# Fitting a nanobody to a DUF411 protein

A surface that mixes charged and oily groups poses an awkward chemical problem. Covering its nonpolar parts can favor binding, but any polar group buried along the way gives up its water and needs a new partner. The site considered here, on a bacterial DUF411 domain-containing protein, is such a surface: short stretches of strand bearing hydrophobic side chains, bordered by loops with both acidic and basic residues.

The binder was a 118-residue nanobody. A script chose mutations one at a time and applied each to the best design so far, called the template. Every structure and every effect on binding described here came from computational prediction, and none was measured.

Target sequence: MVTVYLASLPSVQAAETVDATLYKNPSCRCCDQYAAYLRQYDYEIKVTETPNLRQFKAEHGVPSRLQSCHTMLLDGYVIEGHVPVGVINKLLDERPEIRGVSLPGMPQGSPGMSGQKREPFVIYAITDDEMSIYATD

Starting nanobody: QVQLVESGGGLVQAGGSLRLSCAASGSIGSVDVMGWYRQAPGKERELVAAILVGSGSTYYADSVKGRFTISRDNAKNTVYLQMNSLKPEDTAVYYCAADQFRRGKSYWGQGTQVTVSS

Backbone model:
Amino acid sequence: MVTVYLASLPSVQAAETVDATLYKNPSCRCCDQYAAYLRQYDYEIKVTETPNLRQFKAEHGVPSRLQSCHTMLLDGYVIEGHVPVGVINKLLDERPEIRGVSLPGMPQGSPGMSGQKREPFVIYAITDDEMSIYATD
Amino acid sequence: QVQLVESGGGLVQAGGSLRLSCAASGSIGSVDVMGWYRQAPGKERELVAAILVGSGSTYYADSVKGRFTISRDNAKNTVYLQMNSLKPEDTAVYYCAADQFRRGKSYWGQGTQVTVSS
Repeated sequence: MVTVYLASLPSVQAAETVDATLYKNPSCRCCDQYAAYLRQYDYEIKVTETPNLRQFKAEHGVPSRLQSCHTMLLDGYVIEGHVPVGVINKLLDERPEIRGVSLPGMPQGSPGMSGQKREPFVIYAITDDEMSIYATD
Repeated sequence: QVQLVESGGGLVQAGGSLRLSCAASGSIGSVDVMGWYRQAPGKERELVAAILVGSGSTYYADSVKGRFTISRDNAKNTVYLQMNSLKPEDTAVYYCAADQFRRGKSYWGQGTQVTVSS
């Protein structure tokens, strides 16, 4: 008689769905395209329109030099602009003690933007201190 | 508009050193970041080093940390890349770049060839 020993596998259902809220001006279509892009990677994105996005960014500590067309709140982080999903995944894996990350402006070819990418994107860390580069993509 | 002129490239033996210079002119008062990128044949352009104009904070790609140093001379509006302990894999065209975040503009030099022979 062979006794089969059922060992518990390590949990493979590691990541739970992370709620994210993307704040945009009512007429921003590239913001909607960005939300659609993230949903392809299994992020649940709630899109919320706000008439005073500039004040919202200031309240969440986004310096004017690092601002973009939308601001997303994700698992305690500020995600400013069209940040590629690979950088978001890195951020959530590392969990650095920063406010968030920014891809300033609306660079051509960034997720949700039209046109072809011509150079690497440089993603900046949002902190209470001096700016720094967090990642490139 | 911002104009960037690189100099200092050339041929060097492995283990040697080169110093690249990038002189910036034009509407430079609104430049937020200056940096050096490189592109080897058949590869994507990559960021090698950057310096934030306001804070002086620097960034280096892992492949060059400890060997390359970026610096800026504010009076001359010139950025330097000191490249020490050069390796054949550092062979590439090196480009100076400047970013103006609020204008959504990036400016590029014409590039300077660095060739490291074994």

Residues are numbered sequentially along each chain, without an antibody numbering scheme. All mutations were in the nanobody.

## 1. p.Asp99Arg

Asp99, in the nanobody's third binding loop (CDR3), only grazed the target's Tyr124. With arginine there, the variant was a better predicted binder and became the template.

Arg99 made light contact with target Pro104, Pro107 and Glu119. Elsewhere, the nanobody's Ser106 gained a hydrogen bond to Glu119, and its Leu52 met Tyr124. No salt bridge appeared at position 99, but replacing a negative charge with a positive one near the target's glutamate probably helped.

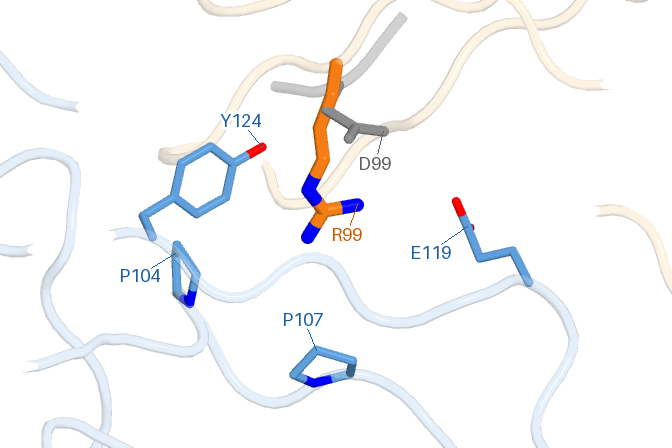
Close-up of p.Asp99Arg, with the old side chain in gray, the new one in orange, and target Pro104, Pro107, Glu119 and Tyr124 in blue. Each close-up shows one of several predicted models, with close polar atoms joined by dashes; some don't hold up in repeat predictions, and the text doesn't count them.

## 2. p.Asp32Trp

In CDR1, Asp32 formed a salt bridge with target Arg65. Changing it to tryptophan gave a far poorer predicted binder, and the template was kept.

The model could no longer place the nanobody with confidence. Tryptophan is bulky and uncharged, so the lost ion pair, crowding or both could have been responsible.

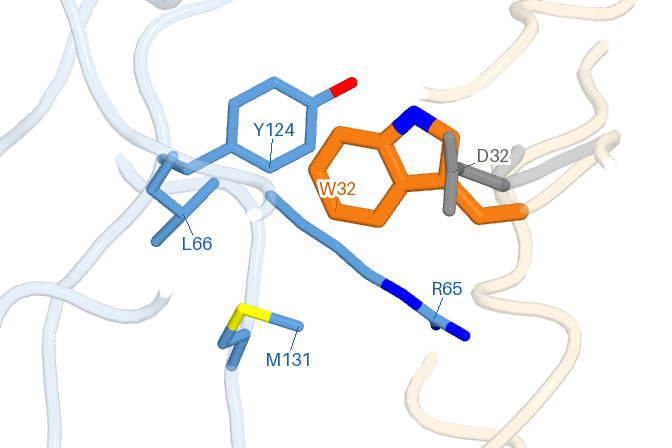
The p.Asp32Trp mutation beside target Arg65, Leu66, Tyr124 and Met131.

## 3. p.Phe101Tyr

Phe101 of CDR3 nestled among target Arg65, Leu66, Pro104, Tyr124 and Met131. Tyrosine added a single hydroxyl to its ring. The result was a much poorer predicted binder, which was discarded.

No reliable binding geometry emerged. In such a largely nonpolar setting, the hydroxyl may have lacked either room or a hydrogen-bonding partner.

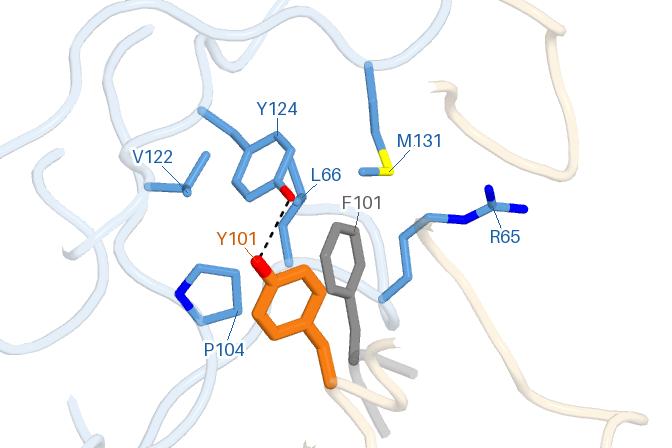
Position 101 in p.Phe101Tyr, with target Arg65, Leu66, Pro104, Val122, Tyr124 and Met131.

## 4. p.Tyr59Glu

Tyr59, in CDR2, lay against target Ile133 and Thr136. Glutamate in its place made the nanobody a far poorer predicted binder, so tyrosine stayed.

The variant's placement was too uncertain to read contacts from. A carboxylate prefers water and was probably a poor substitute for a broad ring covering an isoleucine.

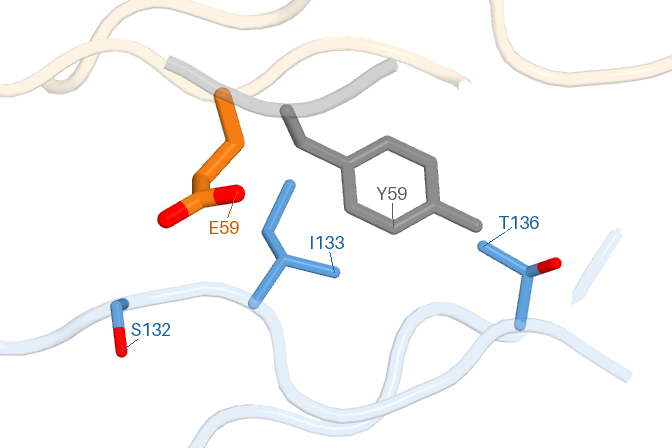
The p.Tyr59Glu mutation near target Ser132, Ile133 and Thr136.

## 5. p.Gly104Phe

The nanobody's Gly104, in CDR3, had no consistent contact with the target. Phenylalanine at this position produced a better predicted binder, which took over as the template.

The new ring settled onto the target's Pro104 and Gly105. Nanobody Val33 also came into contact with target Tyr124, while Leu52 lost touch with it. Proline and glycine offer a compact surface that suits an aromatic face, and covering it likely explained the gain.

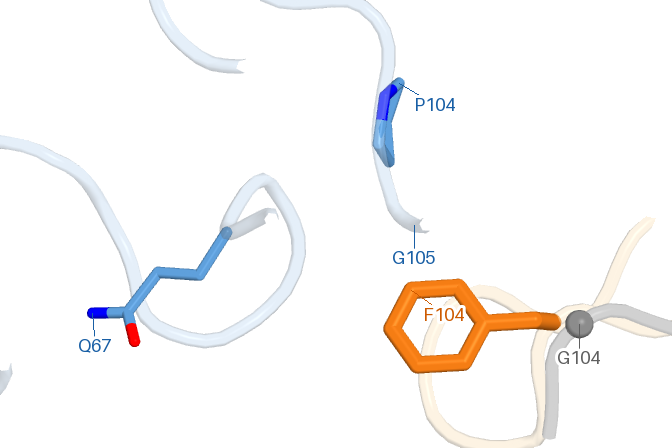
Close-up of p.Gly104Phe with the target's Gln67, Pro104 and Gly105.

## 6. p.Phe101Tyr

In the updated template, Phe101 touched target Arg65, Leu66, Tyr124 and Met131, and tyrosine was tried in this background. It was again a far poorer predicted binder and was dropped.

As before, the model found no convincing arrangement. The repeat suggested that the trouble lay with the hydroxyl itself, whichever residue the nanobody carried at position 104.

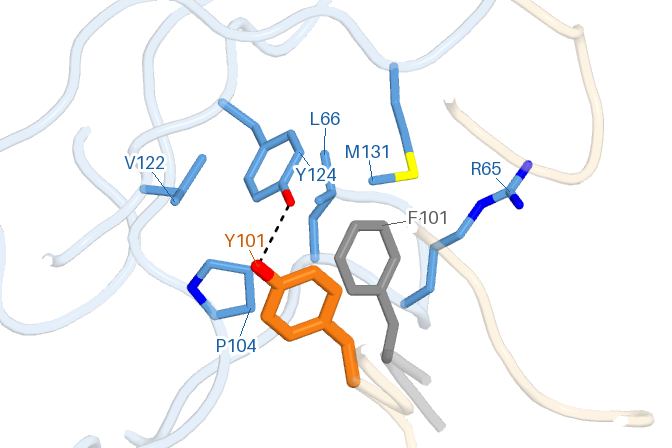
The p.Phe101Tyr mutation among target Arg65, Leu66, Pro104, Val122, Tyr124 and Met131.

## 7. p.Phe101Ser

Serine next replaced the same ring, which rested on target Arg65, Leu66, Tyr124 and Met131. This variant was a much poorer predicted binder, leaving the template unchanged.

Its position on the target was unresolved. Small and polar, serine presumably left the hydrophobic patch unfilled.

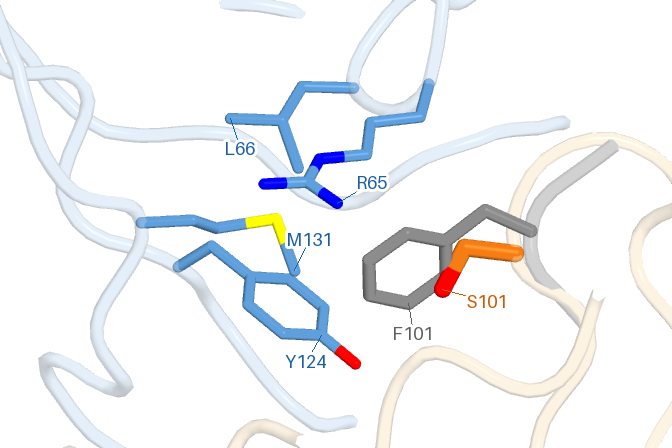
Close-up of p.Phe101Ser with target Arg65, Leu66, Tyr124 and Met131.

## 8. p.Tyr59Lys

Lysine was substituted for Tyr59, the CDR2 ring covering target Ile133 and Thr136. A far poorer predicted binder resulted, and it was set aside.

The model gave no trustworthy complex. Since both charges had now fared badly here, losing the tyrosine seemed to matter more than the sign of the charge.

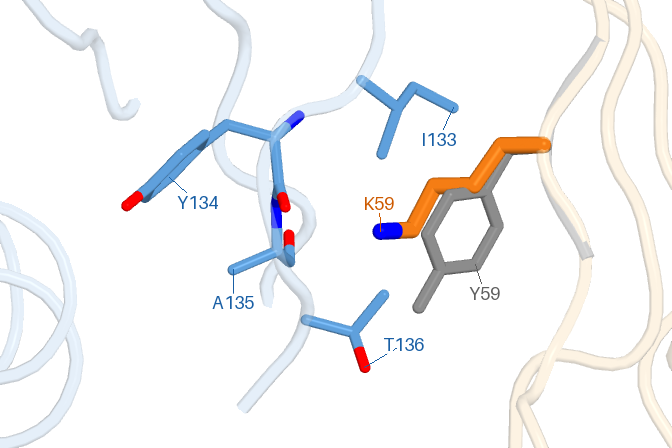
The p.Tyr59Lys variant laid onto the template's pose, with target Ile133, Tyr134, Ala135 and Thr136.

## 9. p.Tyr59Ile

Isoleucine offered an uncharged, branched alternative to Tyr59 against target Ile133 and Thr136. It made a far poorer predicted binder and was not retained.

The docking was again uncertain. Hydrophobicity alone was apparently insufficient, which pointed to tyrosine's reach or flat shape.

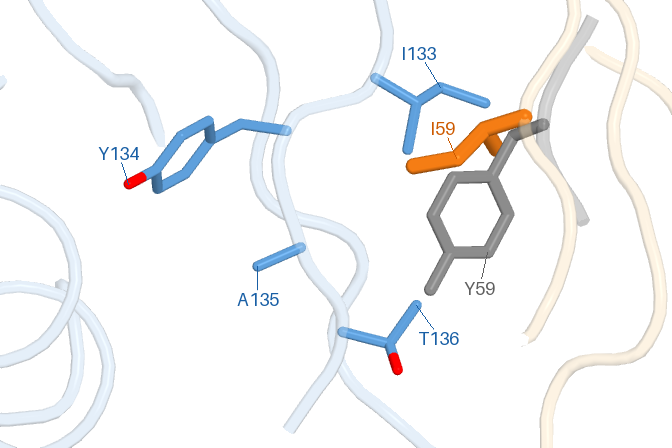
The p.Tyr59Ile mutation beside target Ile133, Tyr134, Ala135 and Thr136.

## 10. p.Ser106Glu

Ser106, in CDR3, was hydrogen-bonded to target Glu119. The glutamate variant was a poorer predicted binder, so serine remained.

Glu106 put its negative charge close to that of Glu119. Trading a hydrogen bond for repulsion was the likely cost, and a new contact between nanobody Leu47 and target Val122 did not make up for it.

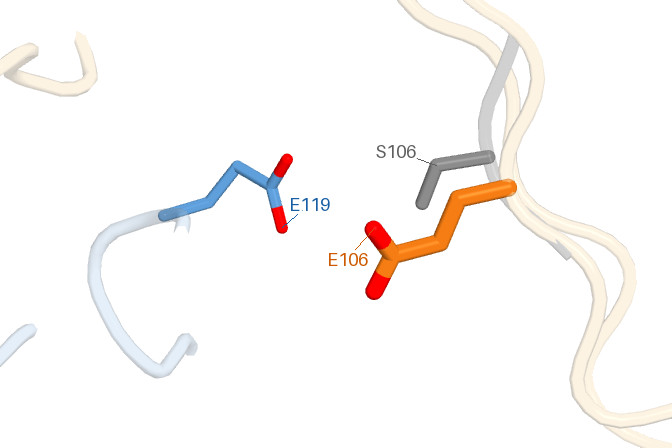
Close-up of p.Ser106Glu and target Glu119.

## 11. p.Phe101Leu

Leucine was tried in place of Phe101, whose target neighbors were Arg65, Leu66, Tyr124 and Met131. The variant was a better predicted binder and was carried forward as the template.

Leu101 held on to Arg65, Tyr124 and Met131 but lost Leu66. Meanwhile, the nanobody's Arg99 formed a salt bridge with target Glu119, and its Arg102 came to rest against Arg65. The position evidently did not need an aromatic ring. A somewhat smaller side chain that was still nonpolar may have let CDR3 settle more favorably.

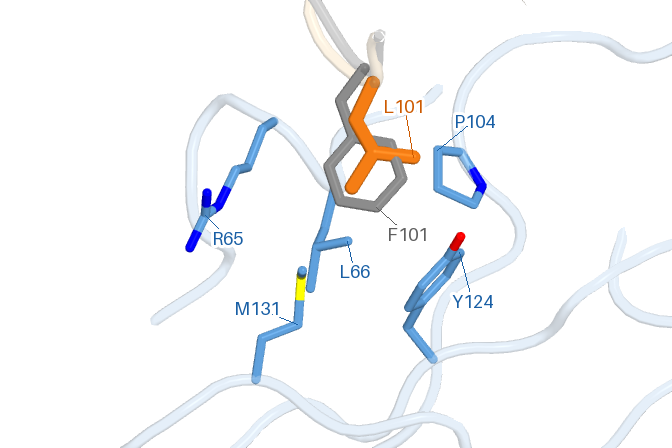
The p.Phe101Leu mutation with target Arg65, Leu66, Pro104, Tyr124 and Met131.

## 12. p.Val33Gln

Val33 of CDR1 leaned on target Tyr124. With glutamine, the nanobody was a comparable predicted binder, and the template stood.

Gln33 kept that contact and added a hydrogen bond to Tyr124, while nanobody Ser55 bonded to the backbone of target Met131. However, the salt bridge from Arg99 to target Glu119 disappeared. The gains and the loss may have cancelled.

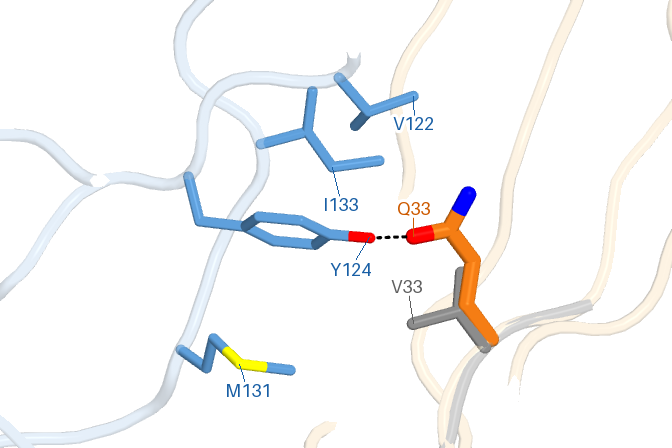
Close-up of p.Val33Gln with target Val122, Tyr124, Met131 and Ile133.

## 13. p.Ser106Leu

Leucine replaced Ser106, the hydrogen-bond donor to target Glu119. This was a far poorer predicted binder and went no further.

Leu106 touched Glu119, but the nanobody shifted on the target. Its Arg99 and Trp108 both lost their interactions with Glu119, and its Phe104 lifted off target Pro104. As with glutamate, the serine's hydrogen bond was gone, and here nonpolar bulk beside a carboxylate seems to have unsettled the neighbors too.

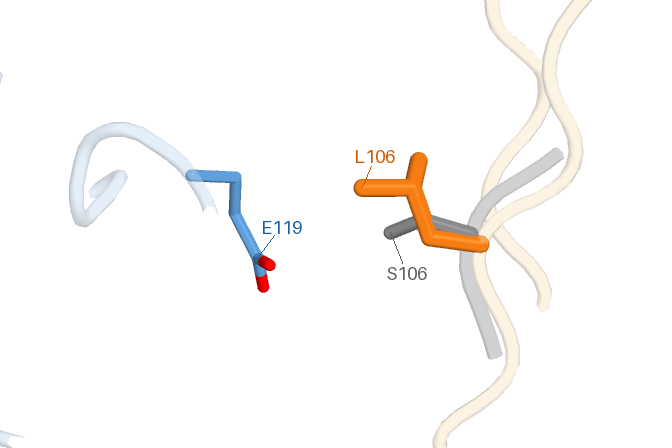
The p.Ser106Leu mutation next to target Glu119.

## 14. p.Ser55Tyr

In CDR2, Ser55 sat against target Glu130. Tyrosine made neither a better nor a poorer predicted binder, and it was not adopted.

Tyr55 reached both Glu130 and Met131, and nanobody Ser57 gained a hydrogen bond to the Met131 backbone. The contacts did not explain why these additions brought no benefit.

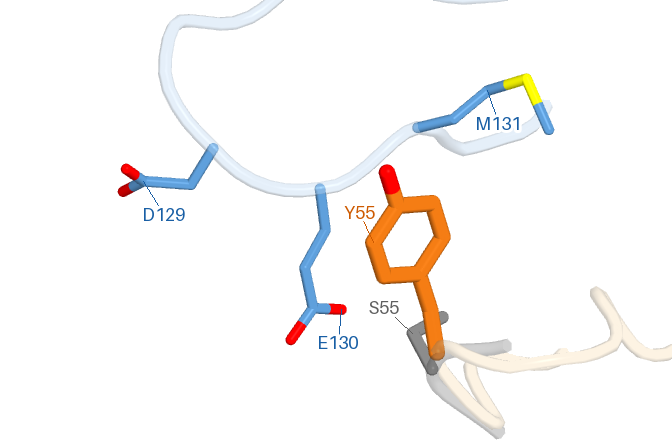
Close-up of p.Ser55Tyr with target Asp129, Glu130 and Met131.

## 15. p.Arg99Leu

Arg99, by now in a salt bridge with target Glu119, was changed to leucine. The outcome was a poorer predicted binder, so arginine was kept.

Leu99 only brushed target Tyr124, much as the original aspartate had. Arginine's advantage over both suggested that a long, positive side chain contributed something beyond the removal of an acid.

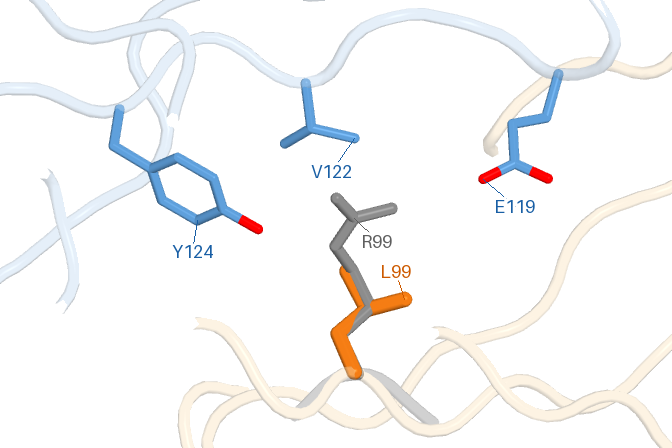
The p.Arg99Leu mutation with target Glu119, Val122 and Tyr124.

## 16. p.Tyr59Leu

Tyr59, spanning target Ile133 and Thr136, was exchanged for leucine. The variant was a much poorer predicted binder and did not replace the template.

Leu59 touched Ile133 but missed Thr136. This fitted the idea that tyrosine's length and breadth let it cover both, although a role for its hydroxyl could not be excluded.

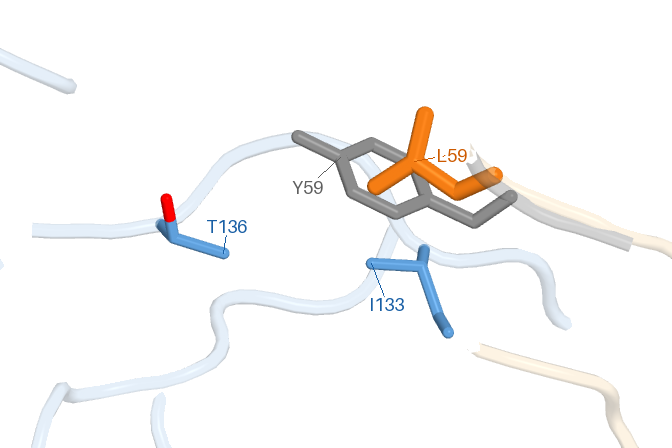
Close-up of p.Tyr59Leu with target Ile133 and Thr136.

## 17. p.Leu101Ile

Leu101, in contact with target Arg65, Tyr124 and Met131, was swapped for its isomer isoleucine. The two designs were about equally good predicted binders, and leucine stayed.

Ile101 kept those contacts and added target Leu66 and Pro104. Touching more residues was no advantage in itself, and either branched shape appeared to suit the patch.

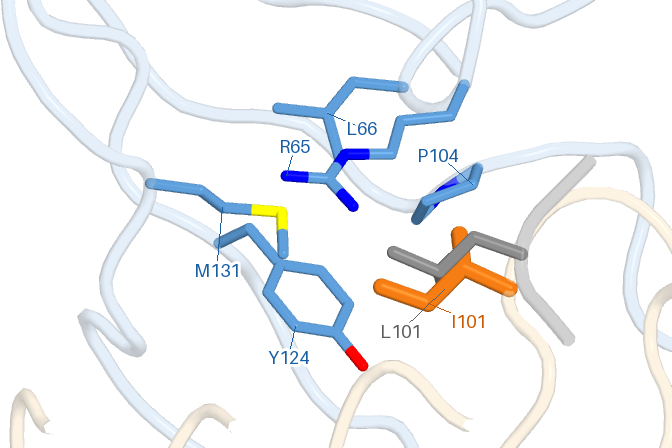
The p.Leu101Ile mutation among target Arg65, Leu66, Pro104, Tyr124 and Met131.

## 18. p.Asp32Asn

Asp32, paired with target Arg65, was changed to asparagine, which has nearly the same shape but no charge. This gave a far poorer predicted binder, and aspartate was retained.

Asn32 made only glancing contact with Arg65. Because the size had hardly changed, the missing charge was the likeliest cause, and it could also account for the tryptophan result.

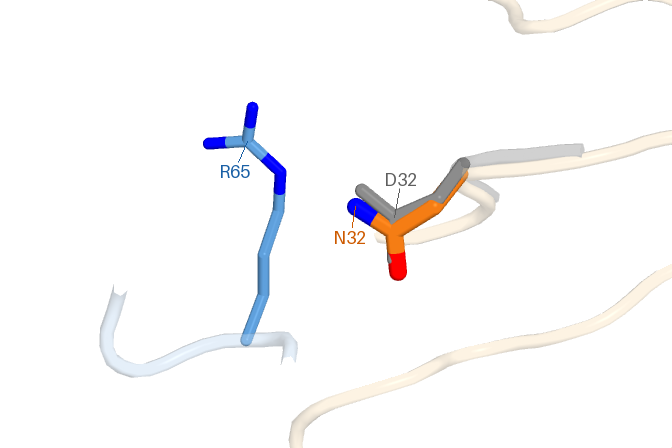
Close-up of p.Asp32Asn and target Arg65.

## The final design

The best design was variant 11, which combined p.Asp99Arg, p.Phe101Leu and p.Gly104Phe, all in CDR3. It was a far better predicted binder than the starting nanobody, and its interface was modelled with confidence.

Final nanobody: QVQLVESGGGLVQAGGSLRLSCAASGSIGSVDVMGWYRQAPGKERELVAAILVGSGSTYYADSVKGRFTISRDNAKNTVYLQMNSLKPEDTAVYYCAARQLRRFKSYWGQGTQVTVSS

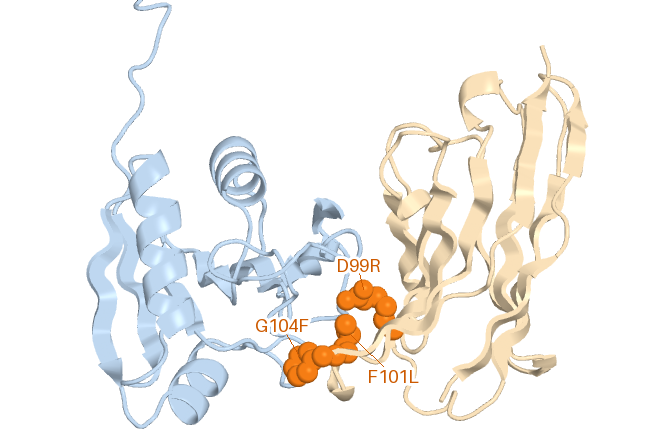
The whole final complex, with the target in pale blue, the nanobody in pale orange and the side chains that differ from the start as orange spheres.

## What this target wants

The predictions favored a charged partner for each of two target residues: nanobody Asp32 for Arg65, and Arg99 for Glu119. Beside Glu119 they also favored Ser106, a small hydrogen-bond donor, over an acidic or bulky nonpolar residue.

Among the packing positions, 101 did best with leucine or isoleucine against target Arg65, Tyr124 and Met131. Tyr59 over target Ile133 and Thr136 tolerated none of the replacements tried, and Phe104 usefully covered the target's Pro104 and Gly105. Positions 33 and 55 each accepted a larger residue without gain. The nanobody's Tyr37, Leu47, Leu52, Arg102 and Trp108 also touched the target, but their importance went untested.

For predicted binding, the changes to avoid were removing the charge at 32 or 99, putting a hydroxyl-bearing side chain at 101, replacing the ring at 59 with a charged or aliphatic group, and giving up the serine at 106.